# Side-chain variation in a nanobody against an eL8/eL30/eS12/Gadd45 domain protein

A surface that mixes exposed hydrocarbon with positive charge asks a binder to cover nonpolar side chains without stranding the charged groups beside them. The ribosomal protein eL8/eL30/eS12/Gadd45 domain-containing protein from Bacillota presented such a site, a largely helical face on which leucine and phenylalanine lay among arginine, lysine and glutamine.

Target sequence: MINQTTKILQLLGLIRRAGQLVTGEGDVIKAMQQQQTRLVFLAADAGAATQKKFRDKANTYQVTLCEDFTRLELSQALGQSRSSVAITQAGFTKKLLQLLEQTN

Starting nanobody (VHH) sequence: EVQLLESGGGEVQPGGSLRLSCAASGFTFSGSWMSWYRQAPGKQREWVSVILPDDDTFYAESVKGRFTISRDNAKNTLYLQMSSLRAEDTAVYYCAKYSQWVGEDRDYWGQGTLVTVKP

Predicted structure:
Amino acid sequence: MINQTTKILQLLGLIRRAGQLVTGEGDVIKAMQQQQTRLVFLAADAGAATQKKFRDKANTYQVTLCEDFTRLELSQALGQSRSSVAITQAGFTKKLLQLLEQTN
Amino acid sequence: EVQLLESGGGEVQPGGSLRLSCAASGFTFSGSWMSWYRQAPGKQREWVSVILPDDDTFYAESVKGRFTISRDNAKNTLYLQMSSLRAEDTAVYYCAKYSQWVGEDRDYWGQGTLVTVKP
């Protein structure tokens, strides 16, 4: 049985290949500001200033922020070096949120 | 060798229906992530739908409620049932196989089948 963490990371790779996410700190913040995303992942090992910035933005724009995965895990899932990603498709967002809830 | 062969395209009136098929060989079909893409003349290829190994399905907003992706693992065949077709659905439709992880295996594409929605 594949655990929920593995399913989440595999799905991120698919979502990228489907063109249904944006990456890069500036583009992710822009997506939150423009109401184009309801779910953002930020690397768990991001620096404190970056963490505060993303937490503040996510709170302001009412976006769910997941900090459960390291930069290495996100980068391997996406196939490129990335510390943040915003999901821009509702169906994938719902599936990811369900999987995140099932991790306990 | 992975092979993906699309069929079922053709001309149809607005509001009509078509069923696309993609015959697959050369890989374990039931464990694969299978997708449909389309490319209209002069436009970039865009994602249409995906079916996961656990049979969860996802759709682009432009086709949600009108298109249904499915598969028959016994026949190694992926399907796209299209209904309520519109002029903007005119495109070459491609079947695609994704690896579960980016970079483990290359993604594969079929040659496409043309769908034309005419007035």
């Amino acid at each position: 049985m594949i655990n929920q963490t593995t399913k989440i990371l595999q799905l991120l790779g698919l979502i990228r290949r489907a063109g249904q996410l944006v990456t890069g700190e500036g583009d992710v913040i822009k997506a939150m500001q423009q109401q184009q995303t309801r779910l953002v992942f930020l690397a768990a090992d991001a620096g404190a200033a970056t963490q505060k910035k993303f937490r503040d933005k996510a709170n302001t724009y009412q976006v769910t922020l997941c900090e459960d995965f390291t930069r290495l895990e996100l980068s391997q899932a996406l196939g490129q070096s990335r510390s943040s990603v915003a999901i821009t498709q509702a169906g994938f967002t719902k599936k990811l949120l369900q999987l995140l809830e099932q991790t306990n | 060798e992975v092979q993906l062969l699309e069929s079922g395209g053709g001309e149809v009136q607005p509001g009509g229906s078509l069923r696309l098929s993609c015959a697959a060989s050369g890989f374990t079909f039931s464990g694969s992530w299978m997708s449909w893409y389309r490319q209209a003349p002069g436009k970039q290829r865009e994602w249409v739908s995906v079916i996961l190994p656990d049979d969860d399905t996802f759709y682009a907003e432009s086709v949600k409620g009108r298109f249904t992706i499915s598969r028959d693992n016994a026949k190694n065949t992926l399907y796209l049932q299209m209904s309520s077709l519109r002029a903007e659905d005119t495109a070459v439709y491609y079947c695609a196989k994704y690896s579960q992880w980016v970079g483990e295996d290359r993604d594969y594409w079929g040659q496409g089948t043309l769908v034309t929605v005419k007035p």

Residues were numbered sequentially along each chain, without an antibody numbering scheme. All structures and changes in binding were computed from predicted interfaces, and none was measured. Each design was made from the running best and compared with it.

## Design 1: Q100→K

The binder's Q100, in CDR3, only grazed target Q10 and R17. The model suggested that Q100→K left affinity where it was. The lysine lay more closely against Q10, apparently to little advantage, and the starting design remained the running best.

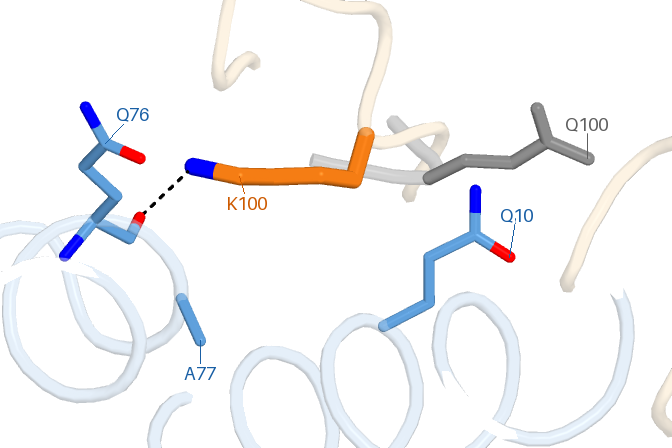
Q100→K, with the old side chain in gray, the new one in orange and target Q10, Q76 and A77 in blue. In every panel, a dashed line is a polar contact in that particular model; the text goes by what most predictions agree on, which may be fewer bonds.

## Design 2: G103→Y

G103, also in CDR3, had no steady contact with the target. According to the model, G103→Y likely enhanced binding. The tyrosine rested against Q76 on a target helix, plausibly adding surface that glycine could not supply. The mutation was carried forward.

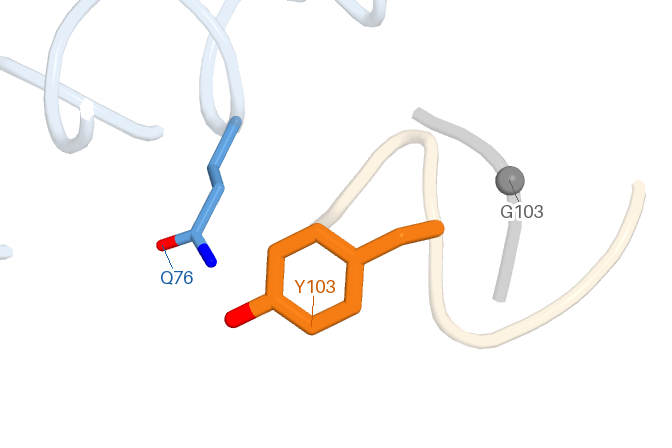
G103→Y beside target Q76.

## Design 3: Q100→K in the presence of Y103

With Y103 in place, binder Q100 still only brushed target Q10 and R17. For predicted binding, Q100→K was inconsequential. The lysine made the same marginal contacts, consistent with the unchanged result, and was not kept.

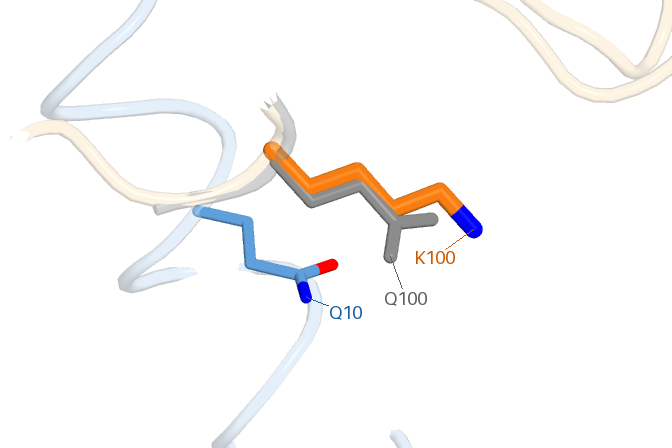
Q100→K near target Q10.

## Design 4: P53→S and Q100→K

This design paired P53→S, at a CDR2 position with no steady target contact, with Q100→K, where glutamine skimmed target Q10 and R17. In the double mutant, computed binding was enhanced, and both mutations were retained.

K100 settled against Q10, S53 found no steady partner, and binder V102 lost contact with target G79. Because Q100→K alone had been neutral, the gain probably involved S53, by itself or together with the lysine. Removing proline may have relaxed CDR2, but the contacts did not establish a cause.

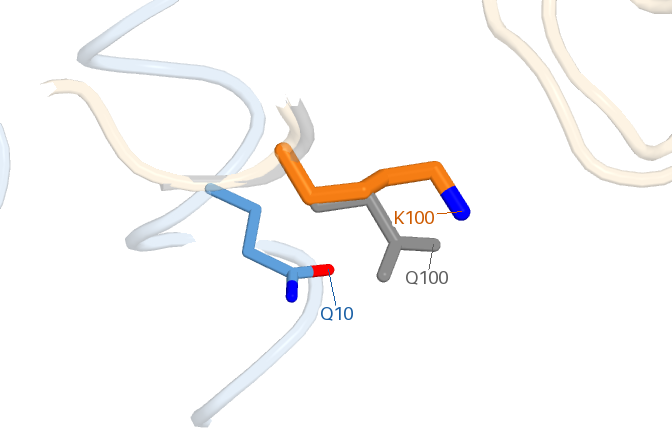
The Q100→K mutation of this pair, with target Q10.

## Design 5: D105→G

D105, in the binder's CDR3, had no stable partner on the target. The D105→G variant was predicted to bind about as well as the running best. Glycine likewise made no steady contact, although binder V102 gained target G13 and G79 while binder Y103 left target Q76. These shifts may have offset one another, and D105 stayed.

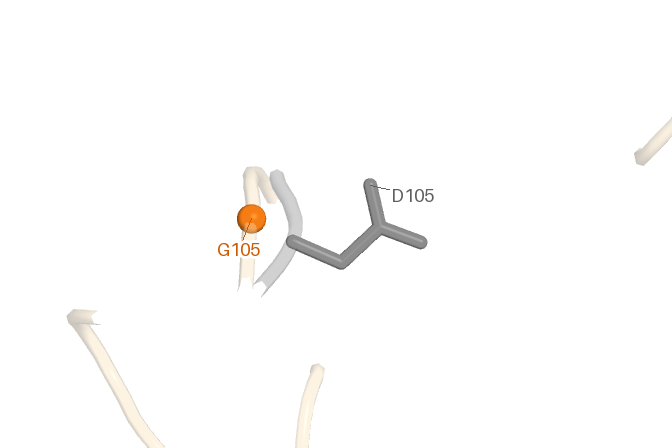
D105→G, with no target residue near enough to be drawn.

## Design 6: D56→E

D56, in CDR2, formed a salt bridge with target K95. The model indicated that D56→E left affinity unchanged. The longer glutamate kept that bridge and also lay along the lysine, but binder D54 lost its own bridge to K95. One interaction seemed to have been traded for another, and the mutation was not adopted.

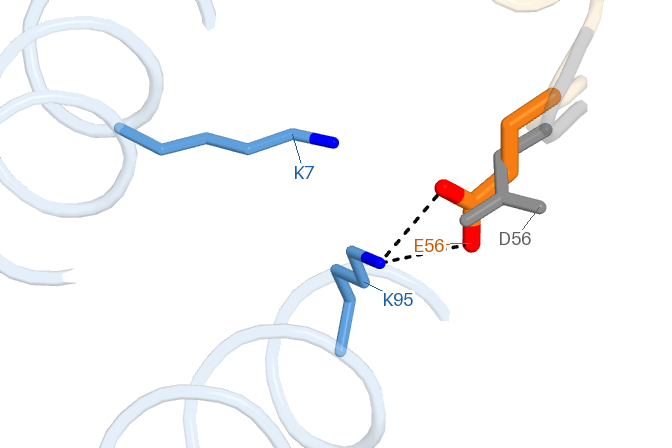
D56→E with target K7 and K95.

## Design 7: Y98→F

The binder's Y98, in CDR3, sat against target L14 and R17. Judging from the model, Y98→F likely had no effect on binding. Phenylalanine preserved these contacts, implying that the tyrosine hydroxyl contributed little. The running best was unchanged.

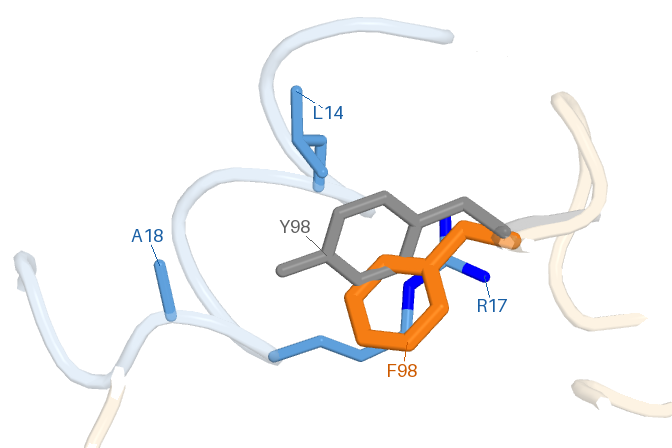
Y98→F beside target L14, R17 and A18.

## Design 8: L52→I

L52, in CDR2, lay just within reach of target L11 and L14. For modelled binding, L52→I was of no consequence. Isoleucine kept only a glancing contact with L14, and the bridge from binder D54 to target K95 disappeared, suggesting that the lost interactions mattered little. L52 was retained.

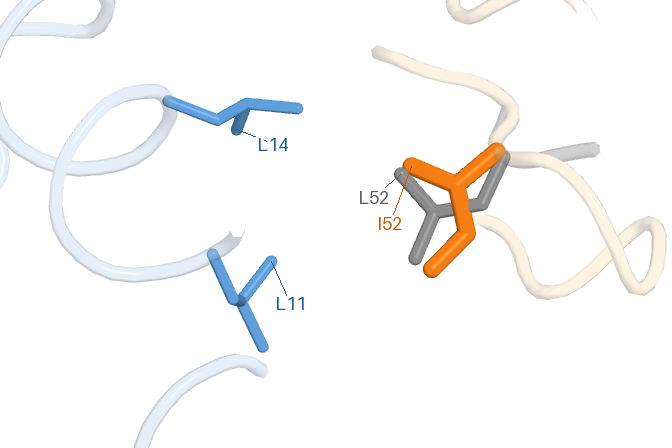
L52→I near target L11 and L14.

## Design 9: W33→Y

W33, in the binder's CDR1, covered Q10, L11 and L14 along a target helix. With the W33→Y mutation, predicted binding was diminished. Tyrosine held only L14, and a new contact between binder V102 and target G79 did not compensate. The broader indole ring was probably needed to span this stretch of helix, and W33 stayed.

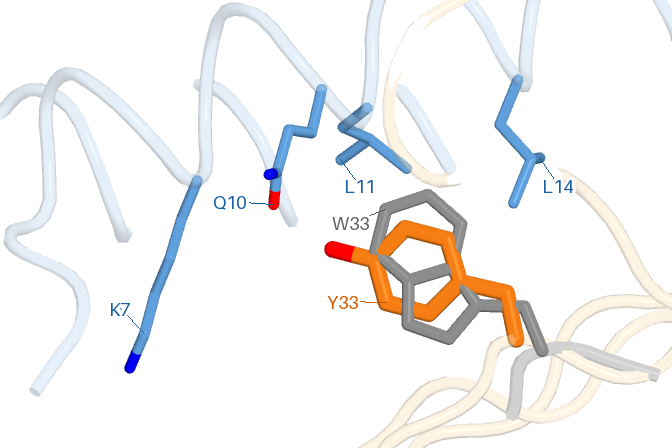
W33→Y with target K7, Q10, L11 and L14.

## Design 10: K100→F and V102→E

In CDR3, K100 leaned on target Q10, and V102 on target R17. The variant carrying K100→F and V102→E was expected to bind about as well as the running best, and was set aside.

F100 kept the contact with Q10, but E102 scarcely reached R17 and formed no salt bridge despite its complementary charge. Binder Y98 gained contact with target G13 and hydrogen bonds to the backbone of Q10 and L14. Meanwhile, binder S99 lost a hydrogen bond to R17, and binder Y103 parted from target Q76. Gains and losses may have balanced, though the effects of the two mutations could not be separated.

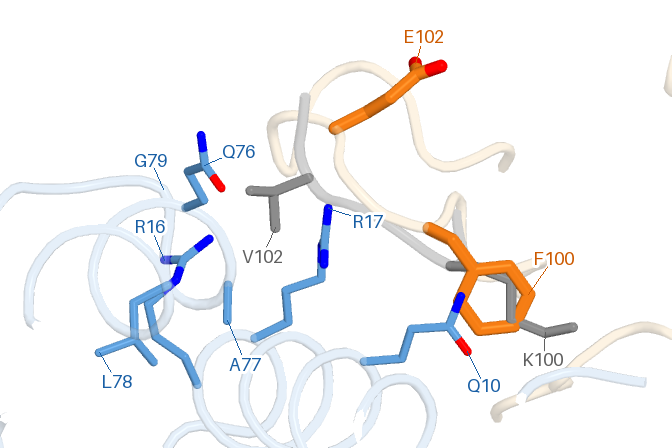
K100→F and V102→E among target residues including Q10, R17, Q76 and G79.

## Design 11: Y98→L

This design replaced the CDR3 tyrosine lying against target L14 and R17 with leucine. The model suggested that Y98→L raised affinity, and the variant became the running best.

L98 contacted only L14, and binder W33 lost target L11, so the contacts alone did not explain the gain. Since phenylalanine had behaved like tyrosine, a smaller aliphatic side chain may have fitted beside L14 more comfortably than either ring.

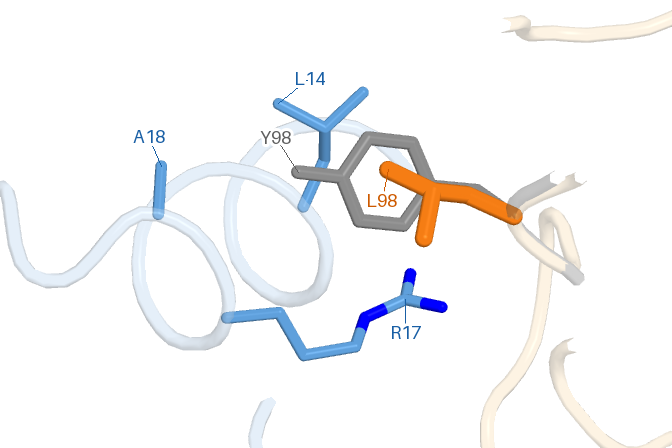
Y98→L beside target L14, R17 and A18.

## Design 12: L52→V

Binder L52 still made only light contact with target L11 and L14. By the model's account, L52→V likely had no effect on binding. Valine grazed L14 alone, and binder K100 drew away from target Q10. As with isoleucine, this CDR2 position appeared tolerant of a modest aliphatic side chain. The mutation was not kept.

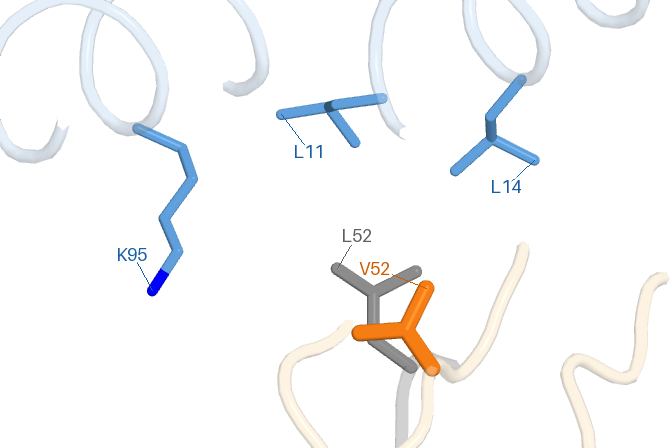
L52→V with target L11, L14 and K95.

## Design 13: D54→N

D54, in CDR2, formed a salt bridge with target K95. For predicted binding, D54→N made no appreciable difference. The neutral asparagine only brushed K95, so this bridge seemed dispensable, perhaps because binder D56 still paired with the lysine. The running best kept D54.

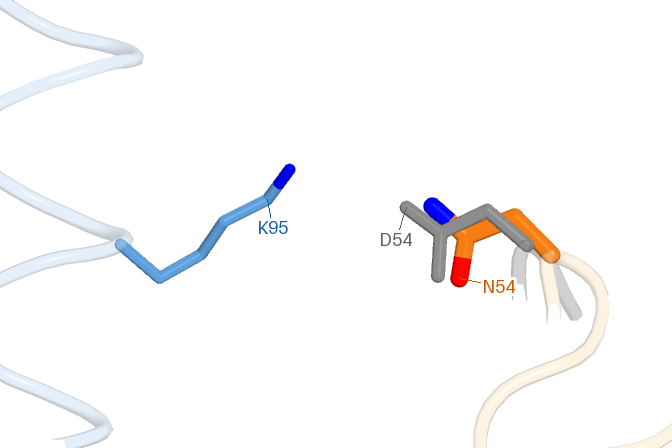
D54→N near target K95.

## Design 14: L52→F and D54→W

Aromatic residues replaced two CDR2 side chains: L52, which skimmed target L11 and L14, and D54, which paired with target K95. In this double mutant, computed binding was diminished, and neither mutation was retained.

F52 pressed against L11 and L14, whereas W54 hardly met K95 and could not form the salt bridge. Loss of that bridge had been tolerated before, so added bulk was the likelier cause, although it could not be assigned to either position.

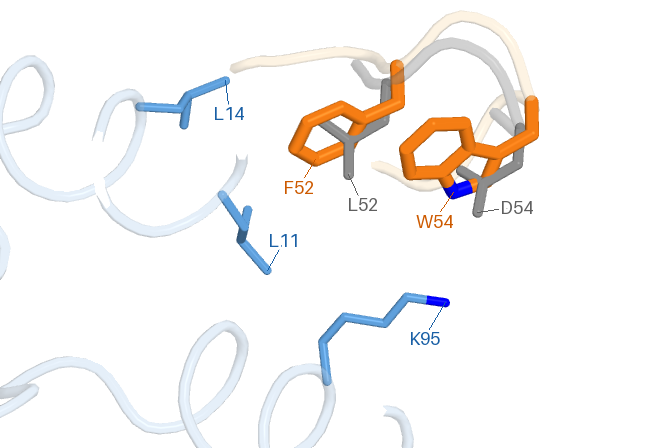
L52→F and D54→W with target L11, L14 and K95.

## Design 15: L98→Y and W101→I

In CDR3, L98 touched target L14, and W101 lay across target T6, L9 and Q10. The variant combining L98→Y and W101→I was predicted to bind less avidly than the running best, and was not carried forward.

I101 made no steady contact. Y98 met target G13, L14 and R17 and hydrogen-bonded to the Q10 backbone, and binder W33 regained target L11, but binder S99 and V102 lost their hold on R17. Tyrosine had already ranked below leucine at position 98. Removing the indole plausibly added to the cost, although W101→I was never examined alone.

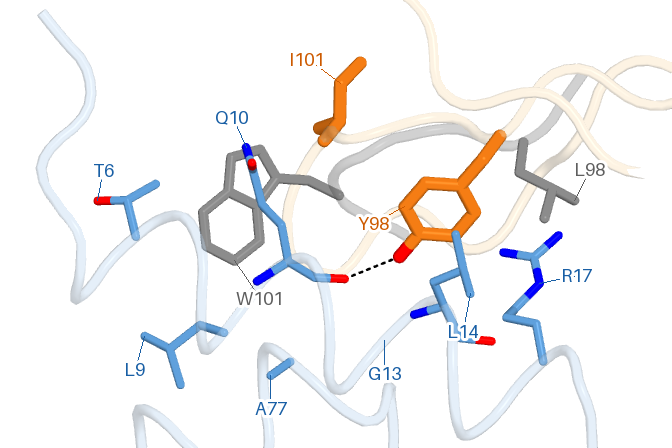
L98→Y and W101→I among target residues including T6, L9, Q10, L14 and R17.

## Design 16: Y59→M

Y59, in CDR2, hydrogen-bonded through its backbone to target Q89. The model suggested that Y59→M left affinity as before. Methionine kept the bond, presumably because it depended little on the side chain, and the mutation was not adopted.

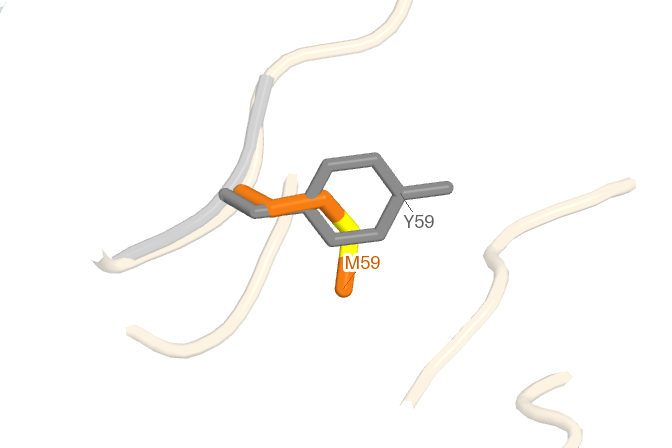
Y59→M, with no target residue close enough to be shown.

## The design combining P53→S, Y98→L, Q100→K and G103→Y

Design 11 was the best overall. It was predicted to bind far better than the starting nanobody, and its interface was modelled with confidence.

Final sequence: EVQLLESGGGEVQPGGSLRLSCAASGFTFSGSWMSWYRQAPGKQREWVSVILSDDDTFYAESVKGRFTISRDNAKNTLYLQMSSLRAEDTAVYYCAKLSKWVYEDRDYWGQGTLVTVKP

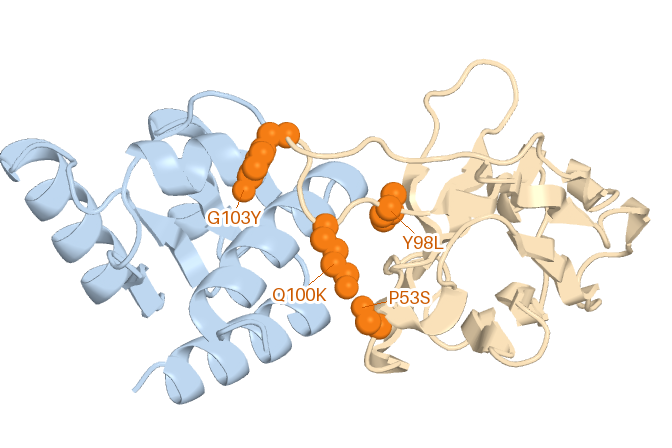
The whole final complex, with the target in pale blue, the binder in pale orange and the side chains that differ from the start as orange spheres.

## What the predictions favored at this site

The predictions favored broad rings over the target's first helix, with binder W33 on Q10 and L14 and, less directly tested, W101 on T6, L9 and Q10. Leucine was preferred to an aromatic ring at binder position 98, and tyrosine to glycine at 103, where it reached target Q76. S53 and K100 were favored as a pair.

The target's charges were met by polar partners: R17 by binder Y37, S99 and D107, and K95 by D54 and D56. Position 56 accepted either acid, while position 54 also accepted asparagine. Binder W47, V50 and F58 surrounded target F92, but were never varied.

The changes to avoid, on these predictions, were shrinking W33 to tyrosine, placing bulky aromatics at both 52 and 54, and replacing W101 with isoleucine while restoring Y98. Additional contact did not reliably improve modelled binding, which appeared to depend more on matching side-chain size to each position.